Interviewer: What is the target, and where is its site?

Designer: It is a DUF971 domain-containing protein from Actinomycetes. The site spans strands and neighbouring loops, which a 79-residue minibinder meets mainly through its fourth helix. All structures and outcomes here are computed predictions, not assay measurements.

Interviewer: The target sequence is: MSSKPKAVLEGGPDGLKTRIVPITPPGVELRVAFEDGYERFKVTPRWADTPEGSLPVYEWVAHIAR

The starting binder is: SELFREFPNVPKDPEATLRRFRRLLKRVDEQPLSEEIKRYFREEFREFKRAIRRGDLEGAKDILIAAVAYFLQLIADMQ

The predicted pose of the binder on its target:
Amino acid sequence: MSSKPKAVLEGGPDGLKTRIVPITPPGVELRVAFEDGYERFKVTPRWADTPEGSLPVYEWVAHIAR
Amino acid sequence: SELFREFPNVPKDPEATLRRFRRLLKRVDEQPLSEEIKRYFREEFREFKRAIRRGDLEGAKDILIAAVAYFLQLIADMQ
């Protein structure tokens, strides 16, 4: 299995089903493509236990239209 | 081996936050990580200092949190 850094996404649209995503490149924000635009997530100091291990939680900030 | 959990220290002031980031940089330099990865942390420290200088403590805190999270995952992969 890949051991590359990942994040757990909290919040945002219910239609965004994939909630463990790579953080490559790492950073304060993540942008996840969804519908006509992307969803912005921002790092938190929280971590969540997942089947892939303990991962940092990024929480939803906003939807950005194309 | 217990360093993979959440960092409990959320800095309250700029000087404490700065000391924490310097400690992170020292630990990064001690690891067998690529120069590209080490350069990433040095660049993040530069951005962190810029945030401190403009009084953006929340932005500086976020940069530190993200940098620590990345480092801890890199260390976990080396075990």
């Amino acid at each position: 299995m890949s051991s590359k850094p990942k994040a757990v996404l909290e919040g945002g649209p219910d239609g965004l089903k994939t909630r463990i995503v790579p953080i490559t490149p790492p950073g304060v924000e993540l942008r996840v493509a969804f519908e006509d635009g992307y969803e912005r997530f921002k790092v938190t100091p929280r971590w969540a236990d997942t089947p892939e291990g303990s991962l940092p939680v990024y929480e939803w900030v906003a939807h950005i239209a194309r | 081996s217990e360093l993979f959990r959440e960092f409990p220290n959320v800095p309250k002031d700029p000087e404490a936050t700065l000391r924490r980031f310097r400690r992170l940089l020292k630990r990064v330099d001690e690891q067998p990580l690529s120069e590209e990865i080490k350069r990433y942390f040095r660049e993040e420290f530069r951005e962190f200092k810029r945030a401190i200088r403009r009084g953006d403590l929340e932005g500086a805190k976020d940069i530190l949190i993200a940098a620590v999270a990345y480092f801890l995952q890199l260390i976990a992969d080396m075990q």

Each step makes swaps in the running best. Do p.Phe4Ser and p.Asp62Glu make a better or a worse binder?

Designer: Binder Phe4, in helix 1, grazes target Trp47 and Ser54; binder Asp62, in helix 4, touches target Val28 and salt-bridges Lys42. The prediction is a worse binder. Glu62 keeps those contacts, but Ser4 has no lasting partner, so the lost ring or the longer acid may be responsible.

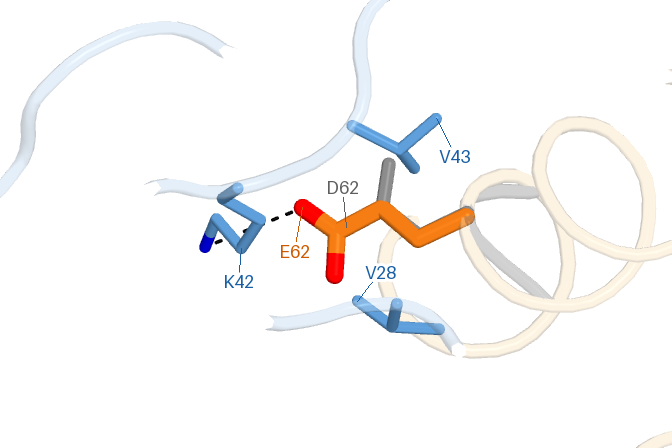
Swap p.Asp62Glu beside target Val28, Lys42 and Val43, with the old side chain gray, the new orange and the target's residues blue. Each close-up shows one of several predicted models, with close polar atoms joined by dashes; the text goes by what most predictions agree on, which may be fewer bonds.

Interviewer: Would p.Tyr40Met with p.Tyr70His be a gain or a loss?

Designer: Binder Tyr40, in helix 3, and Tyr70, in helix 4, both rest on target Pro26, with Tyr70 also covering target Pro5. A large predicted loss. Met40 disengages and His70 keeps only Pro5. Aromatic rings stack well on prolines, so uncovering Pro26 probably hurts.

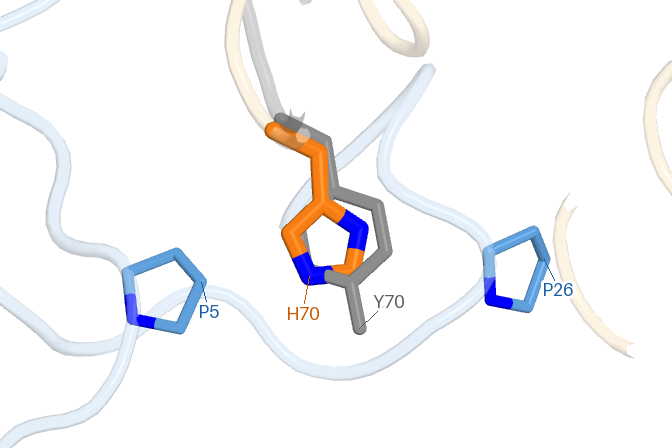
Swap p.Tyr70His beside target Pro5 and Pro26.

Interviewer: With p.Asp62Pro and p.Ile65Leu, is the complex more or less stable?

Designer: Binder Asp62 pairs with target Lys42, while Ile65, a turn along, meets target Val43 and Pro45. Much less stable, as modelled. Leu65 keeps both partners, but Pro62 forfeits the salt bridge and may distort the helix.

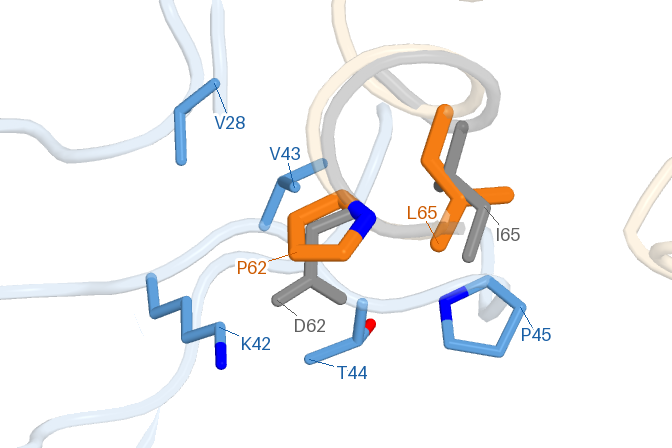
Swaps p.Asp62Pro and p.Ile65Leu beside target Val28, Lys42, Val43 and Pro45.

Interviewer: What is the expected outcome of p.Gln73Glu with p.Asp77Ala?

Designer: Late in helix 4, Gln73 touches target Pro5, Trp47 and Pro56 and hydrogen-bonds to the Lys6 backbone; binder Asp77 bonds to target Ser3. Probably greatly diminished binding. Glu73 bonds to Trp47, but both original hydrogen bonds go. Placing a charge among nonpolar rings may be costly.

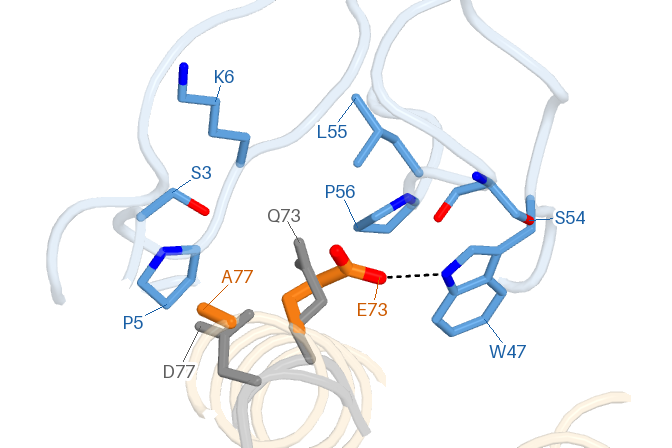
Swaps p.Gln73Glu and p.Asp77Ala beside target Ser3, Pro5, Lys6, Trp47 and Pro56.

Interviewer: Which way do p.Tyr70Leu and p.Gln73Tyr shift affinity?

Designer: Both original residues touch target Pro5, and Tyr70 also reaches target Pro26. Downward; predicted affinity drops sharply. No reliable bound arrangement emerges, so contacts cannot explain the result.

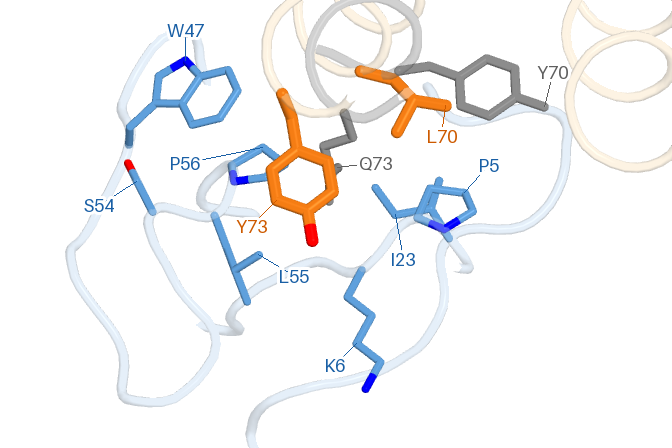
Swaps p.Tyr70Leu and p.Gln73Tyr beside target Pro5, Ile23, Trp47 and Pro56.

Interviewer: Is the variant with p.Ile65Leu and p.Asp77Ser predicted to bind more strongly?

Designer: Binder Ile65 lies against target Val43 and Pro45, and Asp77 bonds to target Ser3. Yes, it is predicted to bind more strongly and becomes the running best. Leu65 adds target Thr44, Ser77 only brushes Ser3, and binder Leu74 reaches target Pro5. Broader packing may outweigh the lost bond, though neither swap earns sole credit.

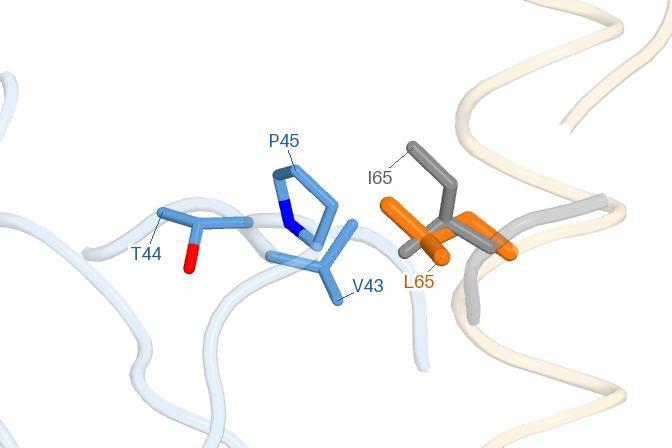
Swap p.Ile65Leu beside target Val43, Thr44 and Pro45.

Interviewer: Do p.Pro8Asp and p.Leu72Phe make this binder better or worse?

Designer: Pro8, in a binder loop, has no lasting contact; Leu72, in helix 4, leans on target Trp47. Better, by prediction, so both carry forward. Phe72 stays on Trp47, Asp8 grazes target Pro45, and binder Gln73 gains target Ile23 and a bond to the Ser54 backbone. The benefit could be partly indirect.

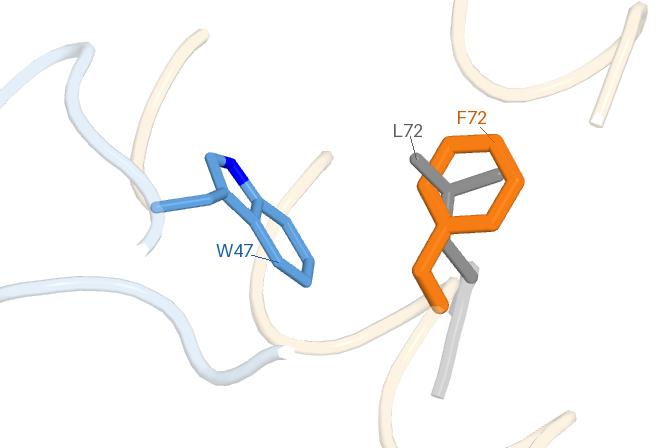
Swap p.Leu72Phe beside target Trp47.

Interviewer: Is p.Ala66Gly with p.Met78Glu a gain or a loss?

Designer: In helix 4, Ala66 nestles against target Gly27 and Val28, while Met78 skims target Ser2. A large computed loss. Gly66 makes only faint contact and Glu78 nothing steady. Glycine removes a packing methyl group and probably loosens the helix.

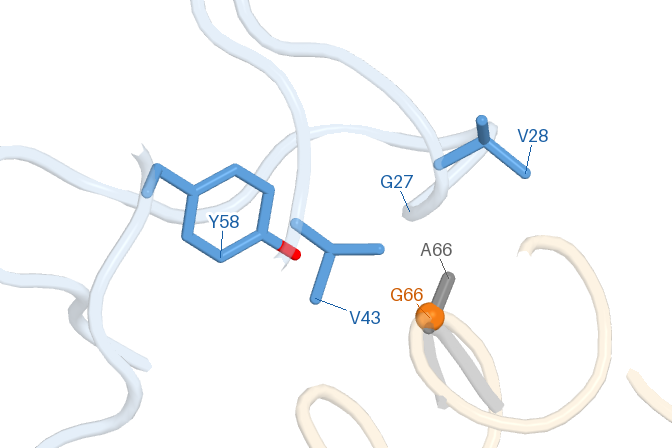
Swap p.Ala66Gly beside target Gly27, Val28, Val43 and Tyr58.

Interviewer: Would p.Gln73Asn and p.Met78Leu leave the complex more or less stable?

Designer: Binder Gln73 now touches target Pro5, Lys6, Ile23 and Pro56, bonding to the Lys6 and Ser54 backbones; Met78 brushes target Ser2. Far less stable, in the prediction. Asn73 retains only Pro5 and the Lys6 bond, and Leu78 is disengaged. Asparagine seems too short to span this patch.

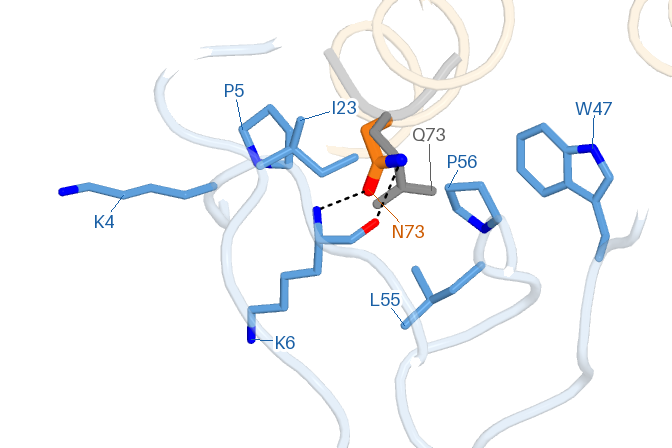
Swap p.Gln73Asn beside target Pro5, Lys6, Ile23 and Pro56.

Interviewer: What is expected from p.Ala66Val with p.Ser77Thr?

Designer: Binder Ala66 sits on target Gly27 and Val28; Ser77 touches target Lys4 and makes a backbone hydrogen bond with Ser2. Probably much diminished binding. Val66 adds target Pro26 and Val43, and Thr77 moves to target Ser3, but binder Leu65 loses Val43. The branched valine may crowd a tight spot.

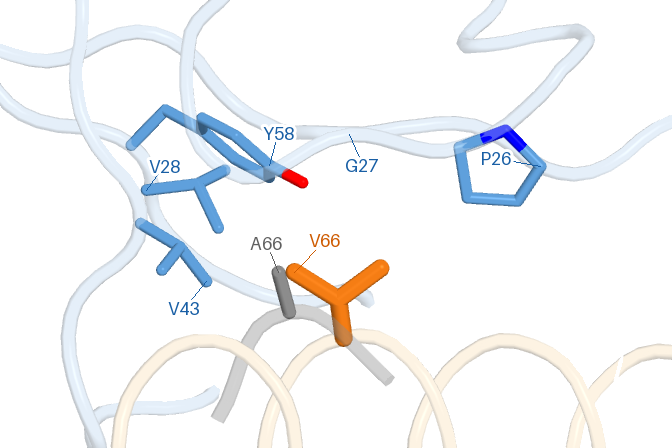
Swap p.Ala66Val beside target Pro26, Gly27, Val28 and Val43.

Interviewer: Predict how p.Ile63Trp and p.Met78Leu shift affinity.

Designer: Both helix 4 residues are peripheral, Ile63 grazing target Val28 and Met78 target Ser2. Downward; affinity likely falls steeply. Leu78 has no steady partner. Trp63 covers target Pro26 and Val28, while binder Tyr40 and Tyr70 lose Pro26, suggesting that the bulky ring displaces them.

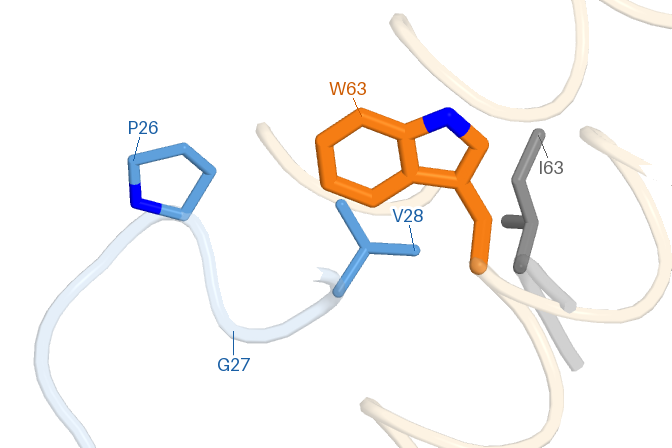
Swap p.Ile63Trp beside target Pro26, Gly27 and Val28.

Interviewer: Is stronger binding predicted with p.Tyr40Phe and p.Asp62Leu?

Designer: Binder Tyr40 touches target Pro26, and Asp62 meets target Val28 and Lys42. No, predicted binding is far weaker. Both replacements keep that packing, but leucine cannot form the salt bridge. That is the likelier cause, although the missing tyrosine hydroxyl could contribute.

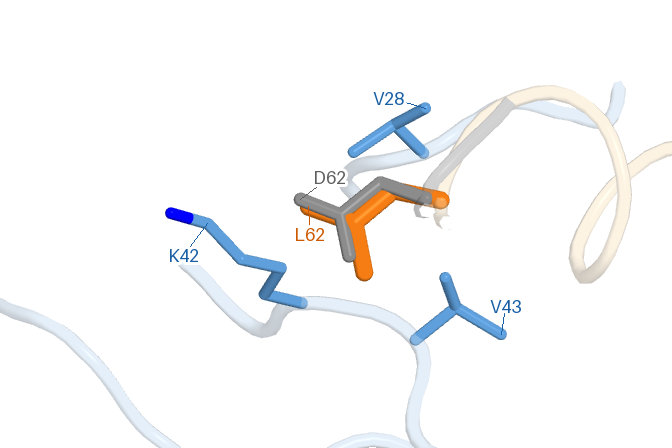
Swap p.Asp62Leu beside target Val28, Lys42 and Val43.

Interviewer: Do p.Phe4Ile and p.Ala69Thr give a better or a worse binder?

Designer: Binder Phe4 now rests on target Trp47, and Ala69, midway along helix 4, on target Pro56. A much worse binder, as modelled. Ile4 loses Trp47, while Thr69 adds target Val43. Either the missing ring or crowding by threonine could explain it.

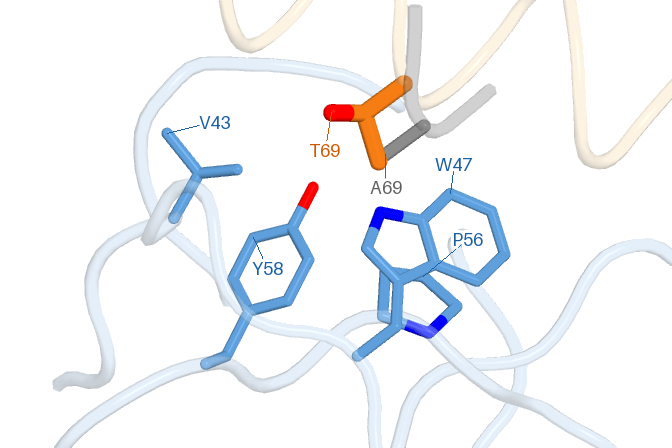
Swap p.Ala69Thr beside target Val43, Trp47, Pro56 and Tyr58.

Interviewer: Would p.Phe72Leu with p.Gln73Met be a gain or a loss?

Designer: Binder Phe72 touches target Trp47, and Gln73 bridges the backbones of target Lys6 and Ser54. A predicted gain, giving a new running best. Leu72 keeps Trp47, and Met73 lies among target Pro5, Ile23, Trp47 and Pro56. A flexible nonpolar chain may fit there well enough to offset both lost hydrogen bonds.

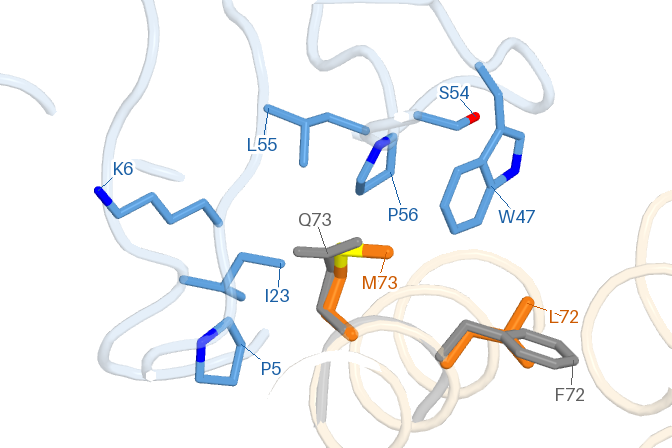
Swaps p.Phe72Leu and p.Gln73Met beside target Pro5, Ile23, Trp47 and Pro56.

Interviewer: With p.Ile63Val and p.Ala66Gly, is the complex more or less stable?

Designer: Binder Ile63 skims target Val28, and Ala66 fits against target Gly27, Val28 and Val43. Less stable, by computation. Val63 loses touch and Gly66 hardly reaches those three, again suggesting that alanine's methyl matters.

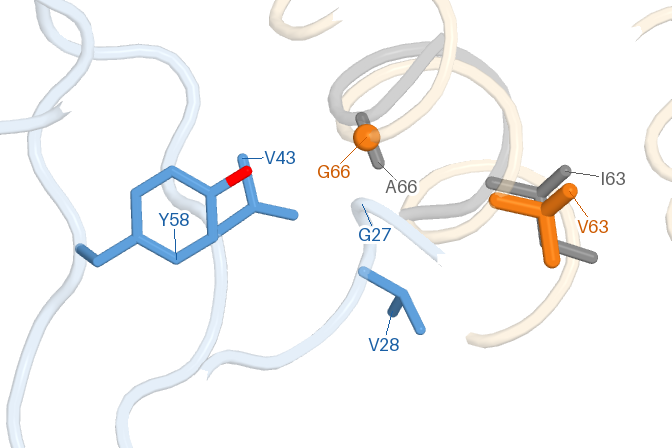
Swaps p.Ile63Val and p.Ala66Gly beside target Gly27, Val28 and Val43.

Interviewer: What outcome is expected for p.Tyr70Arg with p.Gln79Val?

Designer: Binder Tyr70 spans target Pro5 and Pro26; the binder's terminal Gln79 has no steady partner. Probably severely diminished binding. The variant cannot be placed reliably, so it is only an inference that charged arginine suits the prolines poorly.

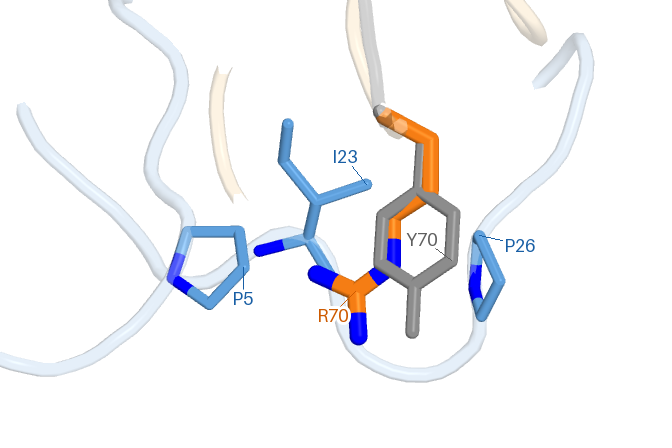
Swap p.Tyr70Arg, laid onto the earlier design's pose, beside target Pro5, Ile23 and Pro26.

Interviewer: In which direction do p.Phe4Tyr and p.Tyr40Glu move affinity?

Designer: Binder Phe4 contacts target Trp47, and Tyr40 target Pro26. Downward; predicted affinity drops a long way. Tyr4 keeps Trp47, but Glu40 and binder Tyr70 both slip from Pro26 to target Pro25. Losing aromatic cover on Pro26 is a plausible cause.

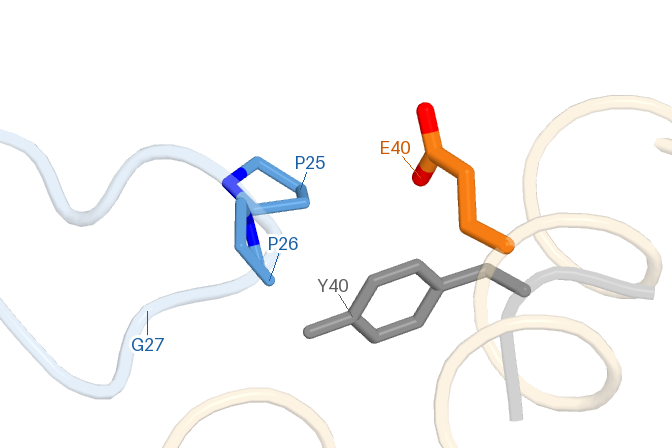
Swap p.Tyr40Glu beside target Pro25, Pro26 and Gly27.

Interviewer: Which design is best overall?

Designer: The one carrying p.Pro8Asp, p.Ile65Leu, p.Gln73Met and p.Asp77Ser, with position 72 back to leucine. It is predicted to bind far better than the start, and its interface is modelled with confidence.

Its sequence is: SELFREFDNVPKDPEATLRRFRRLLKRVDEQPLSEEIKRYFREEFREFKRAIRRGDLEGAKDILLAAVAYFLMLIASMQ

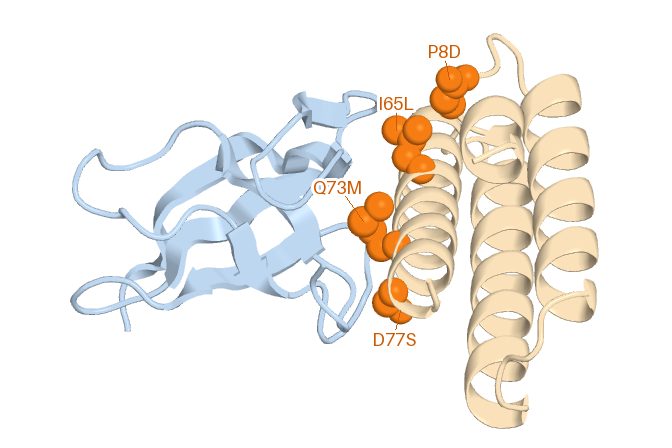
The final complex, with the target pale blue, the binder pale orange and side chains that differ from the start as orange spheres.

Interviewer: What does this target want from a binder?

Designer: The swaps come in pairs, so individual preferences are inferences. The predictions favor a largely nonpolar face on helix 4: leucine at 65 against target Val43 and Pro45, and a long, flexible, uncharged chain such as methionine at 73, among target Pro5, Ile23, Trp47 and Pro56. Small alanines suit 66 and 69, where the helix lies close to the target.

Around that core, they favor tyrosines at 40 and 70 on target Pro26, aspartate at 62 opposite target Lys42, and binder Phe4 with a hydrophobic residue at 72 against target Trp47. They disfavor removing the charge at 62, bulk at 63, glycine at 66, branching at 66 or 69, a short, charged or aromatic residue at 73, and swaps that pull the tyrosines off Pro26.